The target was a CENP-V/GFA domain-containing protein from Alphaproteobacteria, or possibly one domain of it. Its site was a set of strands flanked by loops rich in aspartate, and the design facing it was a helical minibinder of 63 residues.

Target sequence: MGDASYHGSCQCRAVTFEATLDLDHTITCNCSRCQRLGAVLSFTPAEKFHLSSGEDALVEYRFNKKMIAHRFCKICGIEPFAQGVSPDGAQMVAVNVNCLDGVDPRALASTHVDGRSV

Starting binder: DEFERRLKEVLRSESEEKAEELFEFLKKNGSSNEFYYAIAMFQANGLSSLASFFYRRFKKLMQ

The two are predicted to dock like this:
Amino acid sequence: MGDASYHGSCQCRAVTFEATLDLDHTITCNCSRCQRLGAVLSFTPAEKFHLSSGEDALVEYRFNKKMIAHRFCKICGIEPFAQGVSPDGAQMVAVNVNCLDGVDPRALASTHVDGRSV
Amino acid sequence: DEFERRLKEVLRSESEEKAEELFEFLKKNGSSNEFYYAIAMFQANGLSSLASFFYRRFKKLMQ
Repeated sequence: MGDASYHGSCQCRAVTFEATLDLDHTITCNCSRCQRLGAVLSFTPAEKFHLSSGEDALVEYRFNKKMIAHRFCKICGIEPFAQGVSPDGAQMVAVNVNCLDGVDPRALASTHVDGRSV
Repeated sequence: DEFERRLKEVLRSESEEKAEELFEFLKKNGSSNEFYYAIAMFQANGLSSLASFFYRRFKKLMQ
């Protein structure tokens, strides 16, 4: 399964986006935030991610080394994506696959990672 | 999970040799998602050289 284009949103649809993602081997992580979110992640470079609406509804949250900007909707509380920087300075996006239209995350193969001990 | 085990070994040892082994494992068995996750974990743990090593090779692989 290669790259494909997807539309997604938070629960209340105040935040909408488009992303080109490879849904092979999505990631689940048990770090404190990911575990509580139940997040299923797919990563893409920023040029393949487009926030369509809802910038004014997004709240930024950072923790740990504060290198990752978690973006969640202030209305419904859903985190549709998080943003980071690659070693060369380019932006990267971790997309919450649970937010994708037409995708059942329970049908995807995920790699489960213990992120707390690392 | 084999990815998790290998990633933890690299993070614990900070070994370039172990990072090379993880890279070759992911090249055969993984997707872009595991590569990006590993790079992010190296950065979060202050392992900038390993993150750059992984990222440069991954970018070439994606071409």

The binder's third helix lay across the target's Ile27 and Phe43. Its first helix met the stretch from target Thr111 to Val118, and its fourth met the loop carrying Pro87 and Asp88. All structures and outcomes here were computed, so they are plausible predictions that no experiment has checked. Each candidate carried substitutions in the binder and was compared with the parent, the best design up to that point.

## Candidate 1

We began with S31G and S52R. Ser31 had hydrogen-bonded to the target's Asp24 backbone and rested on His25, while Ser52 only grazed Pro87. The candidate outperformed the starting design in silico and became the parent. Gly31 gave up the hydrogen bond, but Arg52 lay against Pro87. That added packing, or glycine's flexibility in a loop, may have outweighed the loss.

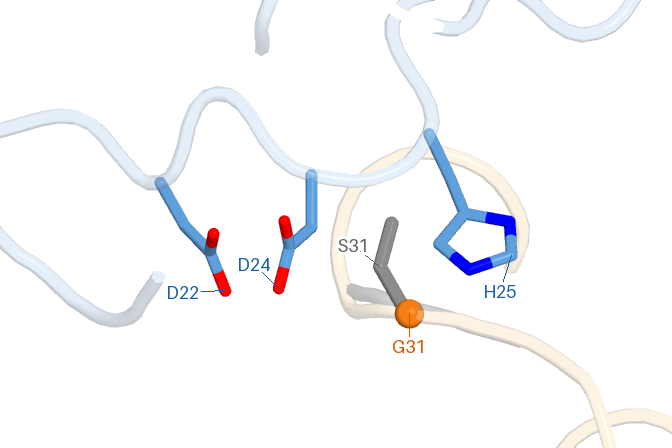
S31G near target Asp22, Asp24 and His25, with the old side chain gray, the new one orange and target residues blue. Each close-up shows one of several predicted models, with close polar atoms joined by dashes; only those that persist from model to model count as bonds in the text.

## Candidate 2

Next came F3E and Y55F. Phe3 had covered target Thr111 and Val113; Tyr55 had lain along Ser86, Pro87 and Asp88, hydrogen-bonding to the last. The pair was predicted to diminish binding. Glu3 hardly reached Thr111, and Phe55 kept its packing but lacked the hydroxyl for Asp88. Either loss could have been responsible.

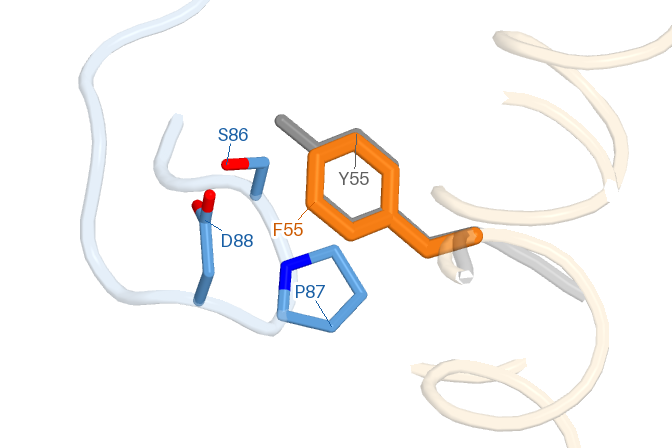
Y55F beside target Ser86, Pro87 and Asp88.

## Candidate 3

Here Y55F, at the same loop contact, accompanied N33P. Asn33 had hydrogen-bonded to target Ser42 and the backbones of Asp22, Asp24 and Phe43. This candidate ranked far lower, and the model could not place it reliably. Proline cannot donate hydrogen bonds, so it probably dismantled that network.

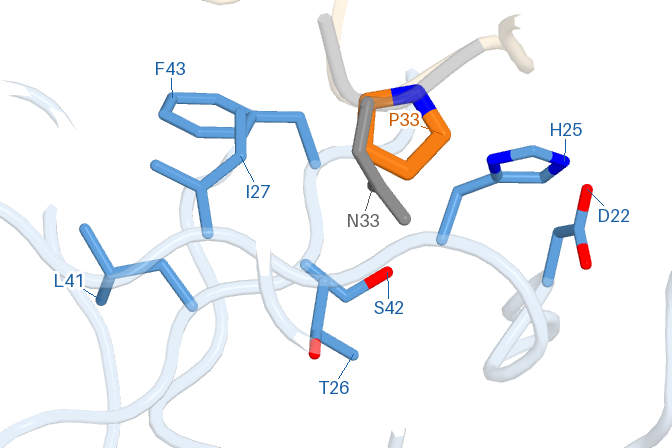
N33P with target Asp22, His25, Ile27, Ser42 and Phe43.

## Candidate 4

S32T altered a serine that skimmed target Asp22, and Y55I replaced the tyrosine on the Asp88 loop. The modelled interaction got weaker. Thr32 remained marginal, while Ile55 held only Pro87, which the binder's Ala51 now also met. Isoleucine seemed too short and nonpolar to stand in for the ring.

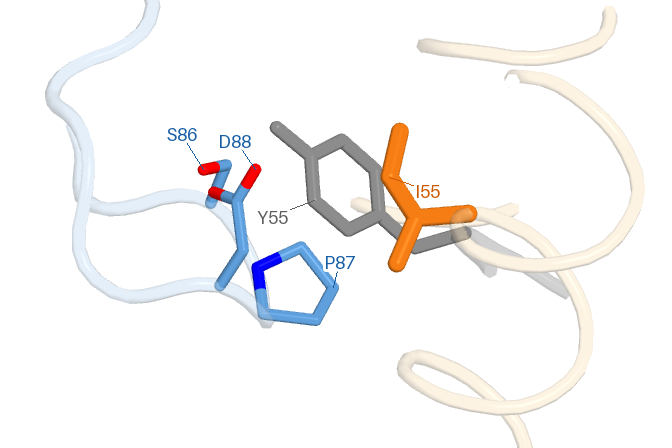
Y55I beside target Ser86, Pro87 and Asp88.

## Candidate 5

G31Q changed the glycine just touching target His25, and Y55N the tyrosine spanning Ser86 to Asp88. Together they were expected to hurt badly. Gln31 gained packing on His25, but Asn55 moved to target Ala90. Farther away, the binder's Phe3 left Thr111 and its Tyr37 left Cys29, suggesting that the whole binder had shifted.

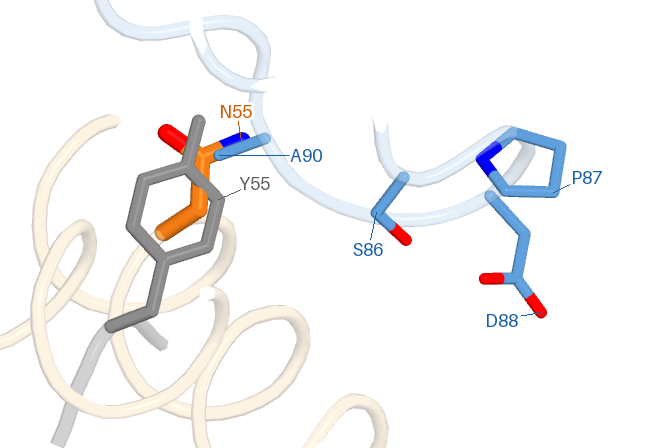
Y55N with target Ser86, Pro87, Asp88 and Ala90.

## Candidate 6

R52Q and Y55I replaced two residues that both leaned on target Pro87. The result underperformed by a wide margin in silico. Gln52 merely brushed Asp88, Ile55 moved to Ala90, and the binder's Ile39 lost Pro87 too. Uncovering that proline apparently unseated this side of the interface.

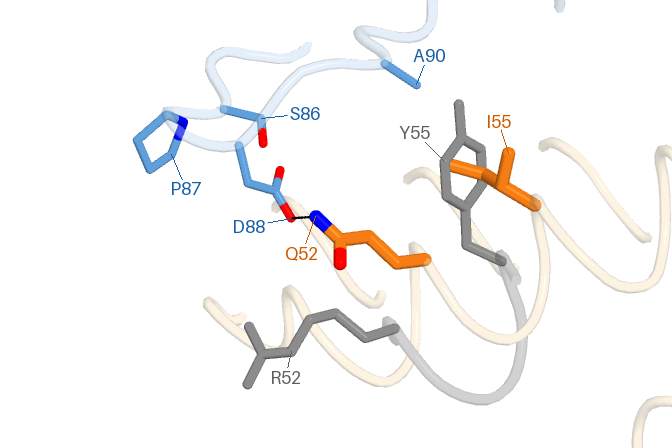
R52Q and Y55I with target Ser86, Pro87, Asp88 and Ala90.

## Candidate 7

E34D and Y36D both fell in the third helix. Glu34 had hydrogen-bonded to target His25 and Thr111, and Tyr36 had rested on Phe43 and Met92. Predicted binding diminished sharply. The shorter Asp34 reached only Thr111, and Asp36 only Phe43. A carboxylate against that greasy patch was probably costly, because it must shed water without gaining a partner.

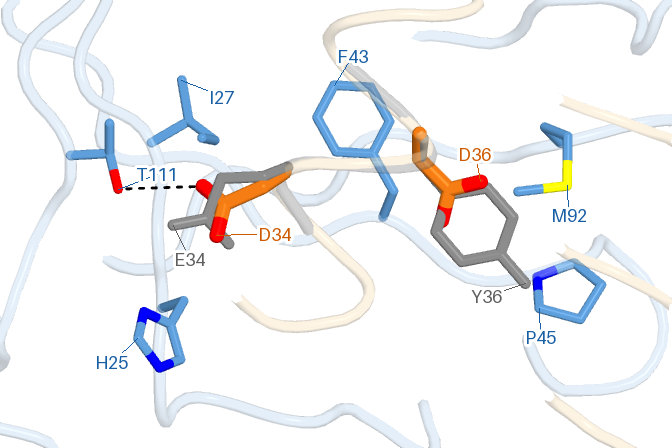
E34D and Y36D with target His25, Phe43, Met92 and Thr111.

## Candidate 8

Y36M replaced the ring on target Phe43 and Met92, while Q43N shortened a glutamine that touched Pro87 and hydrogen-bonded to the Val85 backbone. The candidate ranked lower. Met36 kept both partners and added Thr44. Asn43 kept its hydrogen bond but lost Pro87, and the binder's Tyr55 lost its bond to Asp88. A looser hold on the loop was one plausible cause.

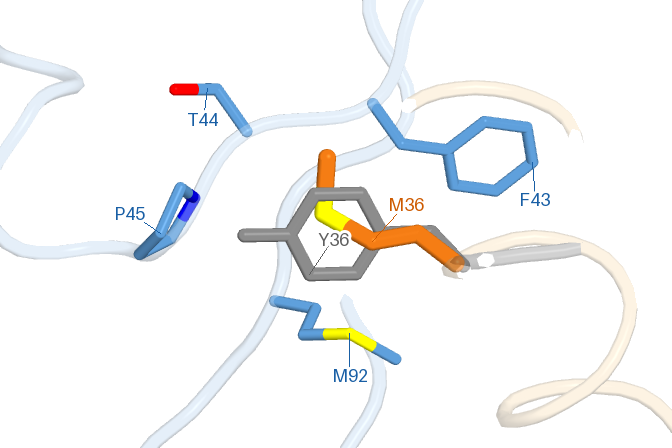
Y36M with target Phe43, Thr44, Pro45 and Met92.

## Candidate 9

Q43Y and Y55E changed the binder's hydrogen-bond partners for target Val85 and Asp88, respectively. They were expected to hurt. Tyr43 lay on Ser86 and Pro87 without the backbone bond, and Glu55 only skimmed Ala90, perhaps repelled by Asp88. A new salt bridge from the binder's Arg52 to Asp88 evidently did not compensate.

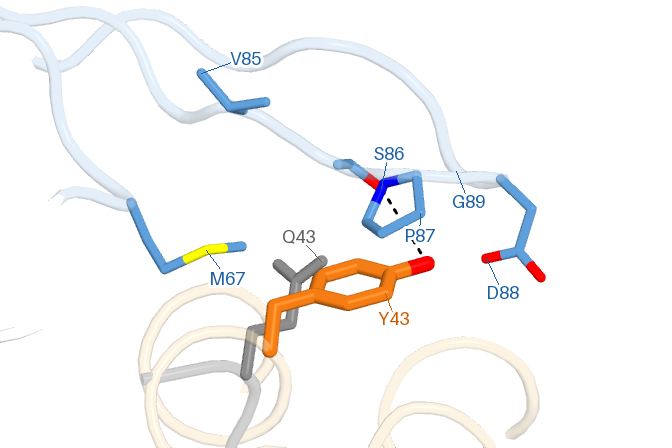
Q43Y with target Met67, Val85, Ser86, Pro87 and Asp88.

## Candidate 10

Then came E4N and Y55W. Glu4 had touched target Val113 and bonded to the Asp114 backbone, close to that residue's negative charge; Tyr55 had covered Ser86 to Asp88. The pair was predicted to boost binding, and this became the parent. Asn4 bonded to the backbones of both His112 and Asp114, likely relieving the repulsion. Trp55 preserved the loop packing and the hydrogen bond to Asp88.

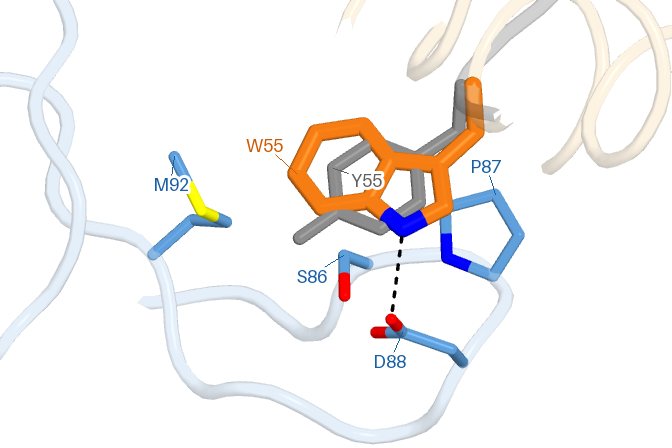
Y55W with target Ser86, Pro87, Asp88 and Met92.

## Candidate 11

N33Q lengthened the asparagine at the centre of the hydrogen-bond network, and Y37E replaced a ring on target Ile27, Phe43 and Val113. The modelled interaction got much weaker. Of the network, Gln33 kept only the bond to the Phe43 backbone. Glu37 lost Phe43 and put a charge among nonpolar side chains. Both changes probably contributed.

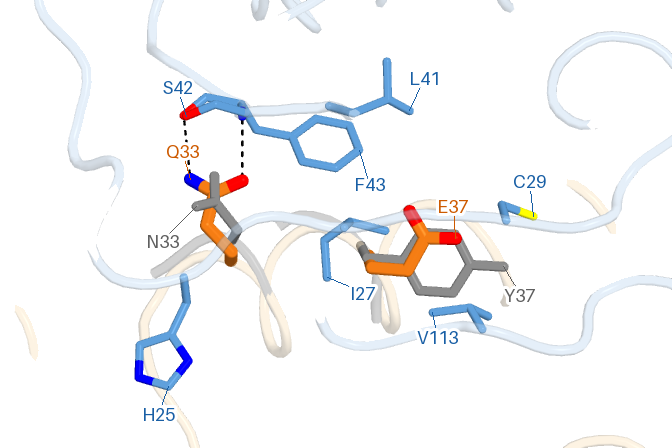
N33Q and Y37E with target Ile27, Ser42, Phe43 and Val113.

## Candidate 12

N29H changed a residue at the fringe of target His25, and W55Y restored tyrosine on the Asp88 loop. The ranking hardly moved, so the parent stayed. His29 remained peripheral, and Tyr55 bonded to both Ser86 and Asp88. Either ring seemed to serve, hinting that the previous gain owed more to Asn4.

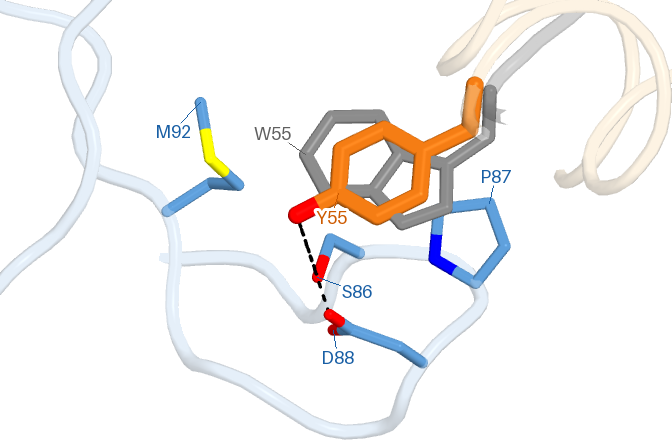
W55Y with target Ser86, Pro87, Asp88 and Met92.

## Candidate 13

Y36W enlarged the ring on target Phe43 and Met92, and A51M extended an alanine just within reach of Pro87. This candidate ranked far lower. Trp36 added Pro45, and Met51 met Ser86 and Pro87, but the binder's Ile39 and Gln43 both lost Pro87. The extra bulk may have crowded out existing contacts.

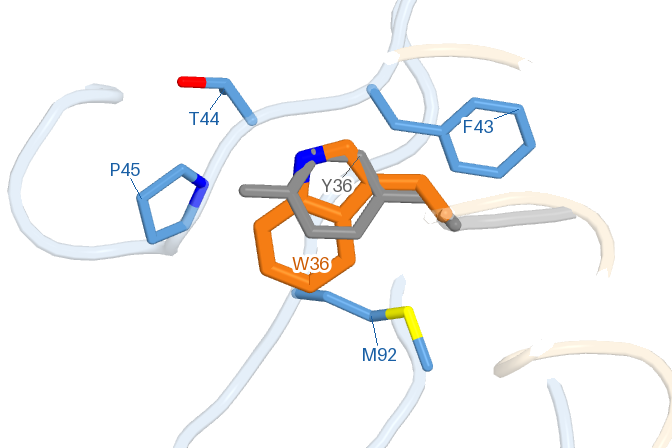
Y36W with target Phe43, Thr44, Pro45 and Met92.

## Candidate 14

K8T replaced a lysine that formed a salt bridge with target Asp114 and bonded to Ser117. Y37L replaced the ring on Ile27, Phe43 and Val113. Predicted binding was essentially unchanged, and the parent was kept. Thr8 traded its polar contacts for packing on Val118, while Leu37 retained all three partners. Position 37 apparently needed nonpolar bulk more than a ring.

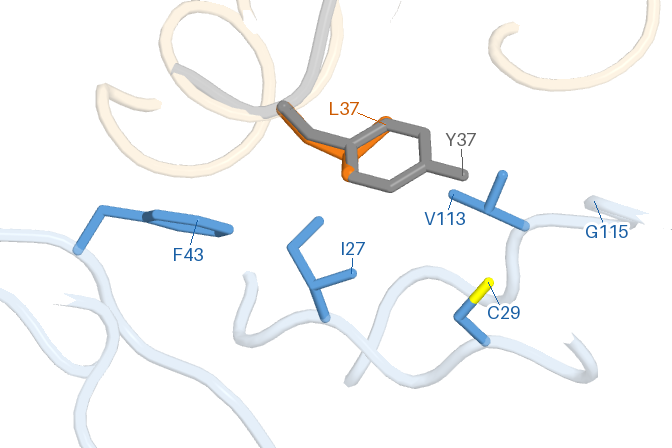
Y37L with target Ile27, Cys29, Phe43 and Val113.

## Candidate 15

E34N changed the glutamate linking target His25 and Thr111, and Y37F removed the hydroxyl from the ring over Ile27, Phe43 and Val113. The candidate performed about level with the parent in silico and was not carried forward. Asn34 kept only the Thr111 bond, while Phe37 added Cys29. A loss and a gain may have cancelled.

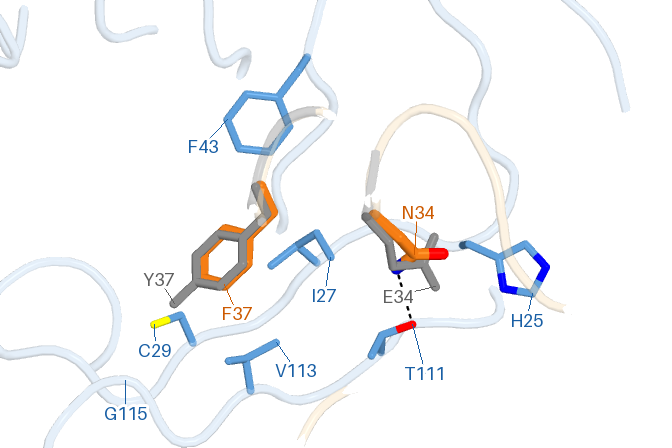
E34N and Y37F with target His25, Ile27, Cys29, Phe43, Thr111 and Val113.

## Candidate 16

W55I and K59S changed two partners of target Asp88, one hydrogen-bonded and the other salt-bridged. The modelled interaction weakened. Ile55 again touched only Pro87, and Ser59 found no lasting contact. Leaving Asp88 without either partner was the likely cost.

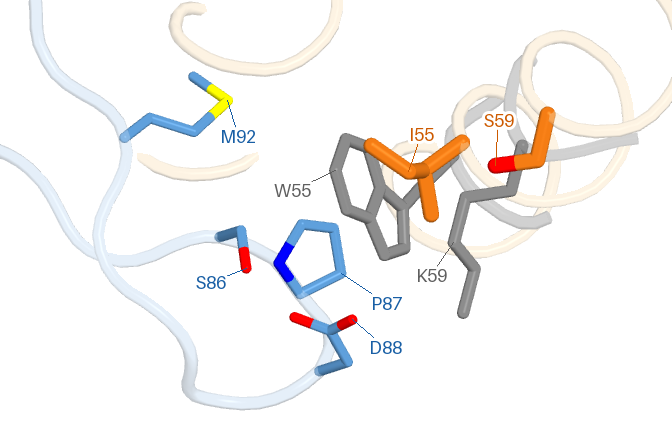
W55I and K59S with target Ser86, Pro87, Asp88 and Met92.

## Candidate 17

S32K and N45H altered two peripheral residues: Ser32 had grazed target Asp22, and Asn45 had grazed Lys65 and Val118. The pair was expected to help, and it became the parent. Lys32 formed a salt bridge with target Asp3, the binder's Asn33 gained Thr26, and His45 stayed marginal. The new charge pair was the most evident explanation, though it was not tested alone.

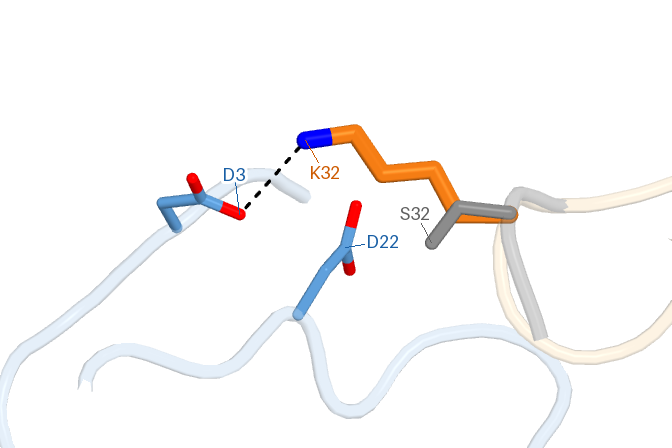
S32K with target Asp3 and Asp22.

## Candidate 18

R12E reversed the charge of an arginine skimming target Val118, and E34N again changed the link to His25 and Thr111. The combination underperformed in silico. Glu12 made no stable contact, and Asn34 bonded only to Thr111. Since E34N had been tolerated alongside Y37F, either that partner had masked its cost or Glu12 suited this acidic site poorly.

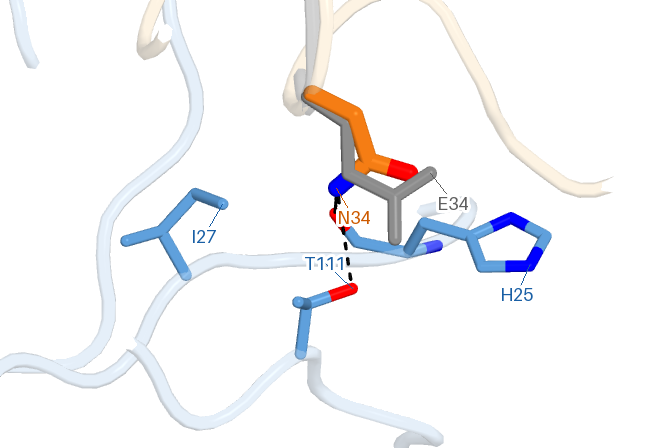
E34N with target His25, Ile27 and Thr111.

## Candidate 19

F3W enlarged the ring on target Thr111 and Val113, and Y36D replaced the one on Phe43 and Met92. Binding was predicted to diminish greatly. Trp3 kept both partners, but Asp36 lost Met92. The binder's Lys32 also lost Asp3, and its Asn33 lost the Asp24 bond. As in candidate 7, aspartate on the nonpolar patch was a likely culprit.

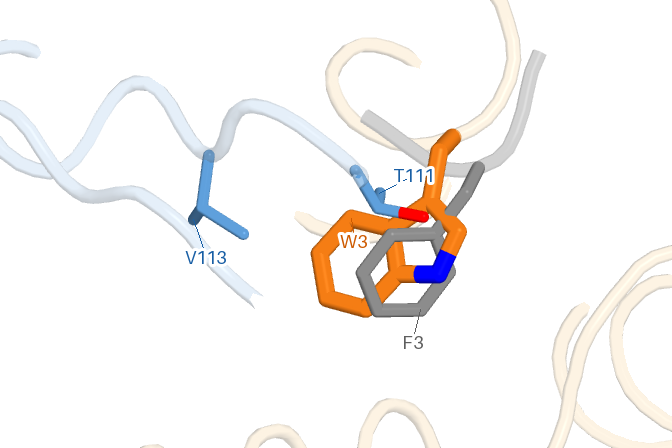
F3W with target Thr111 and Val113.

## The resulting design

The best design was candidate 17, carrying E4N, S31G, S32K, N45H, S52R and Y55W. It ranked far higher than the starting binder, and its interface was modelled with confidence.

Final binder: DEFNRRLKEVLRSESEEKAEELFEFLKKNGGKNEFYYAIAMFQAHGLSSLARFFWRRFKKLMQ

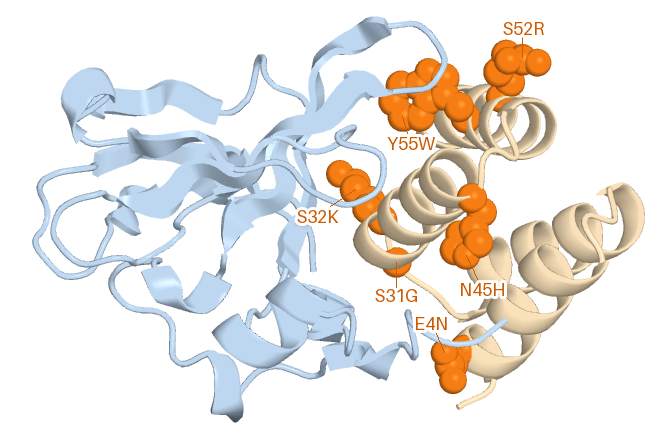
The final complex, with the target pale blue, the binder pale orange and side chains that differ from the start as orange spheres.

## What the target wanted

At the centre, the predictions favored binder Asn33 for its hydrogen bonds, Tyr36 on target Phe43 and Met92, and tyrosine, phenylalanine or leucine at binder position 37. Glu34 reached both target His25 and Thr111, which shorter side chains did not.

On the target's Pro87 loop, they favored a hydrogen-bonding ring, tyrosine or tryptophan, at binder position 55, supported by Ile39, Gln43 and Lys59. Elsewhere they favored binder Phe3 on target Val113, a neutral Asn4 beside Asp114, and Lys32 within reach of Asp3.

The substitutions to avoid, with the caveat that all were tested in pairs, were acids at binder positions 3, 36, 37 and 55, proline or glutamine at 33, nonaromatic residues at 55, and added bulk at 36 and 51 together.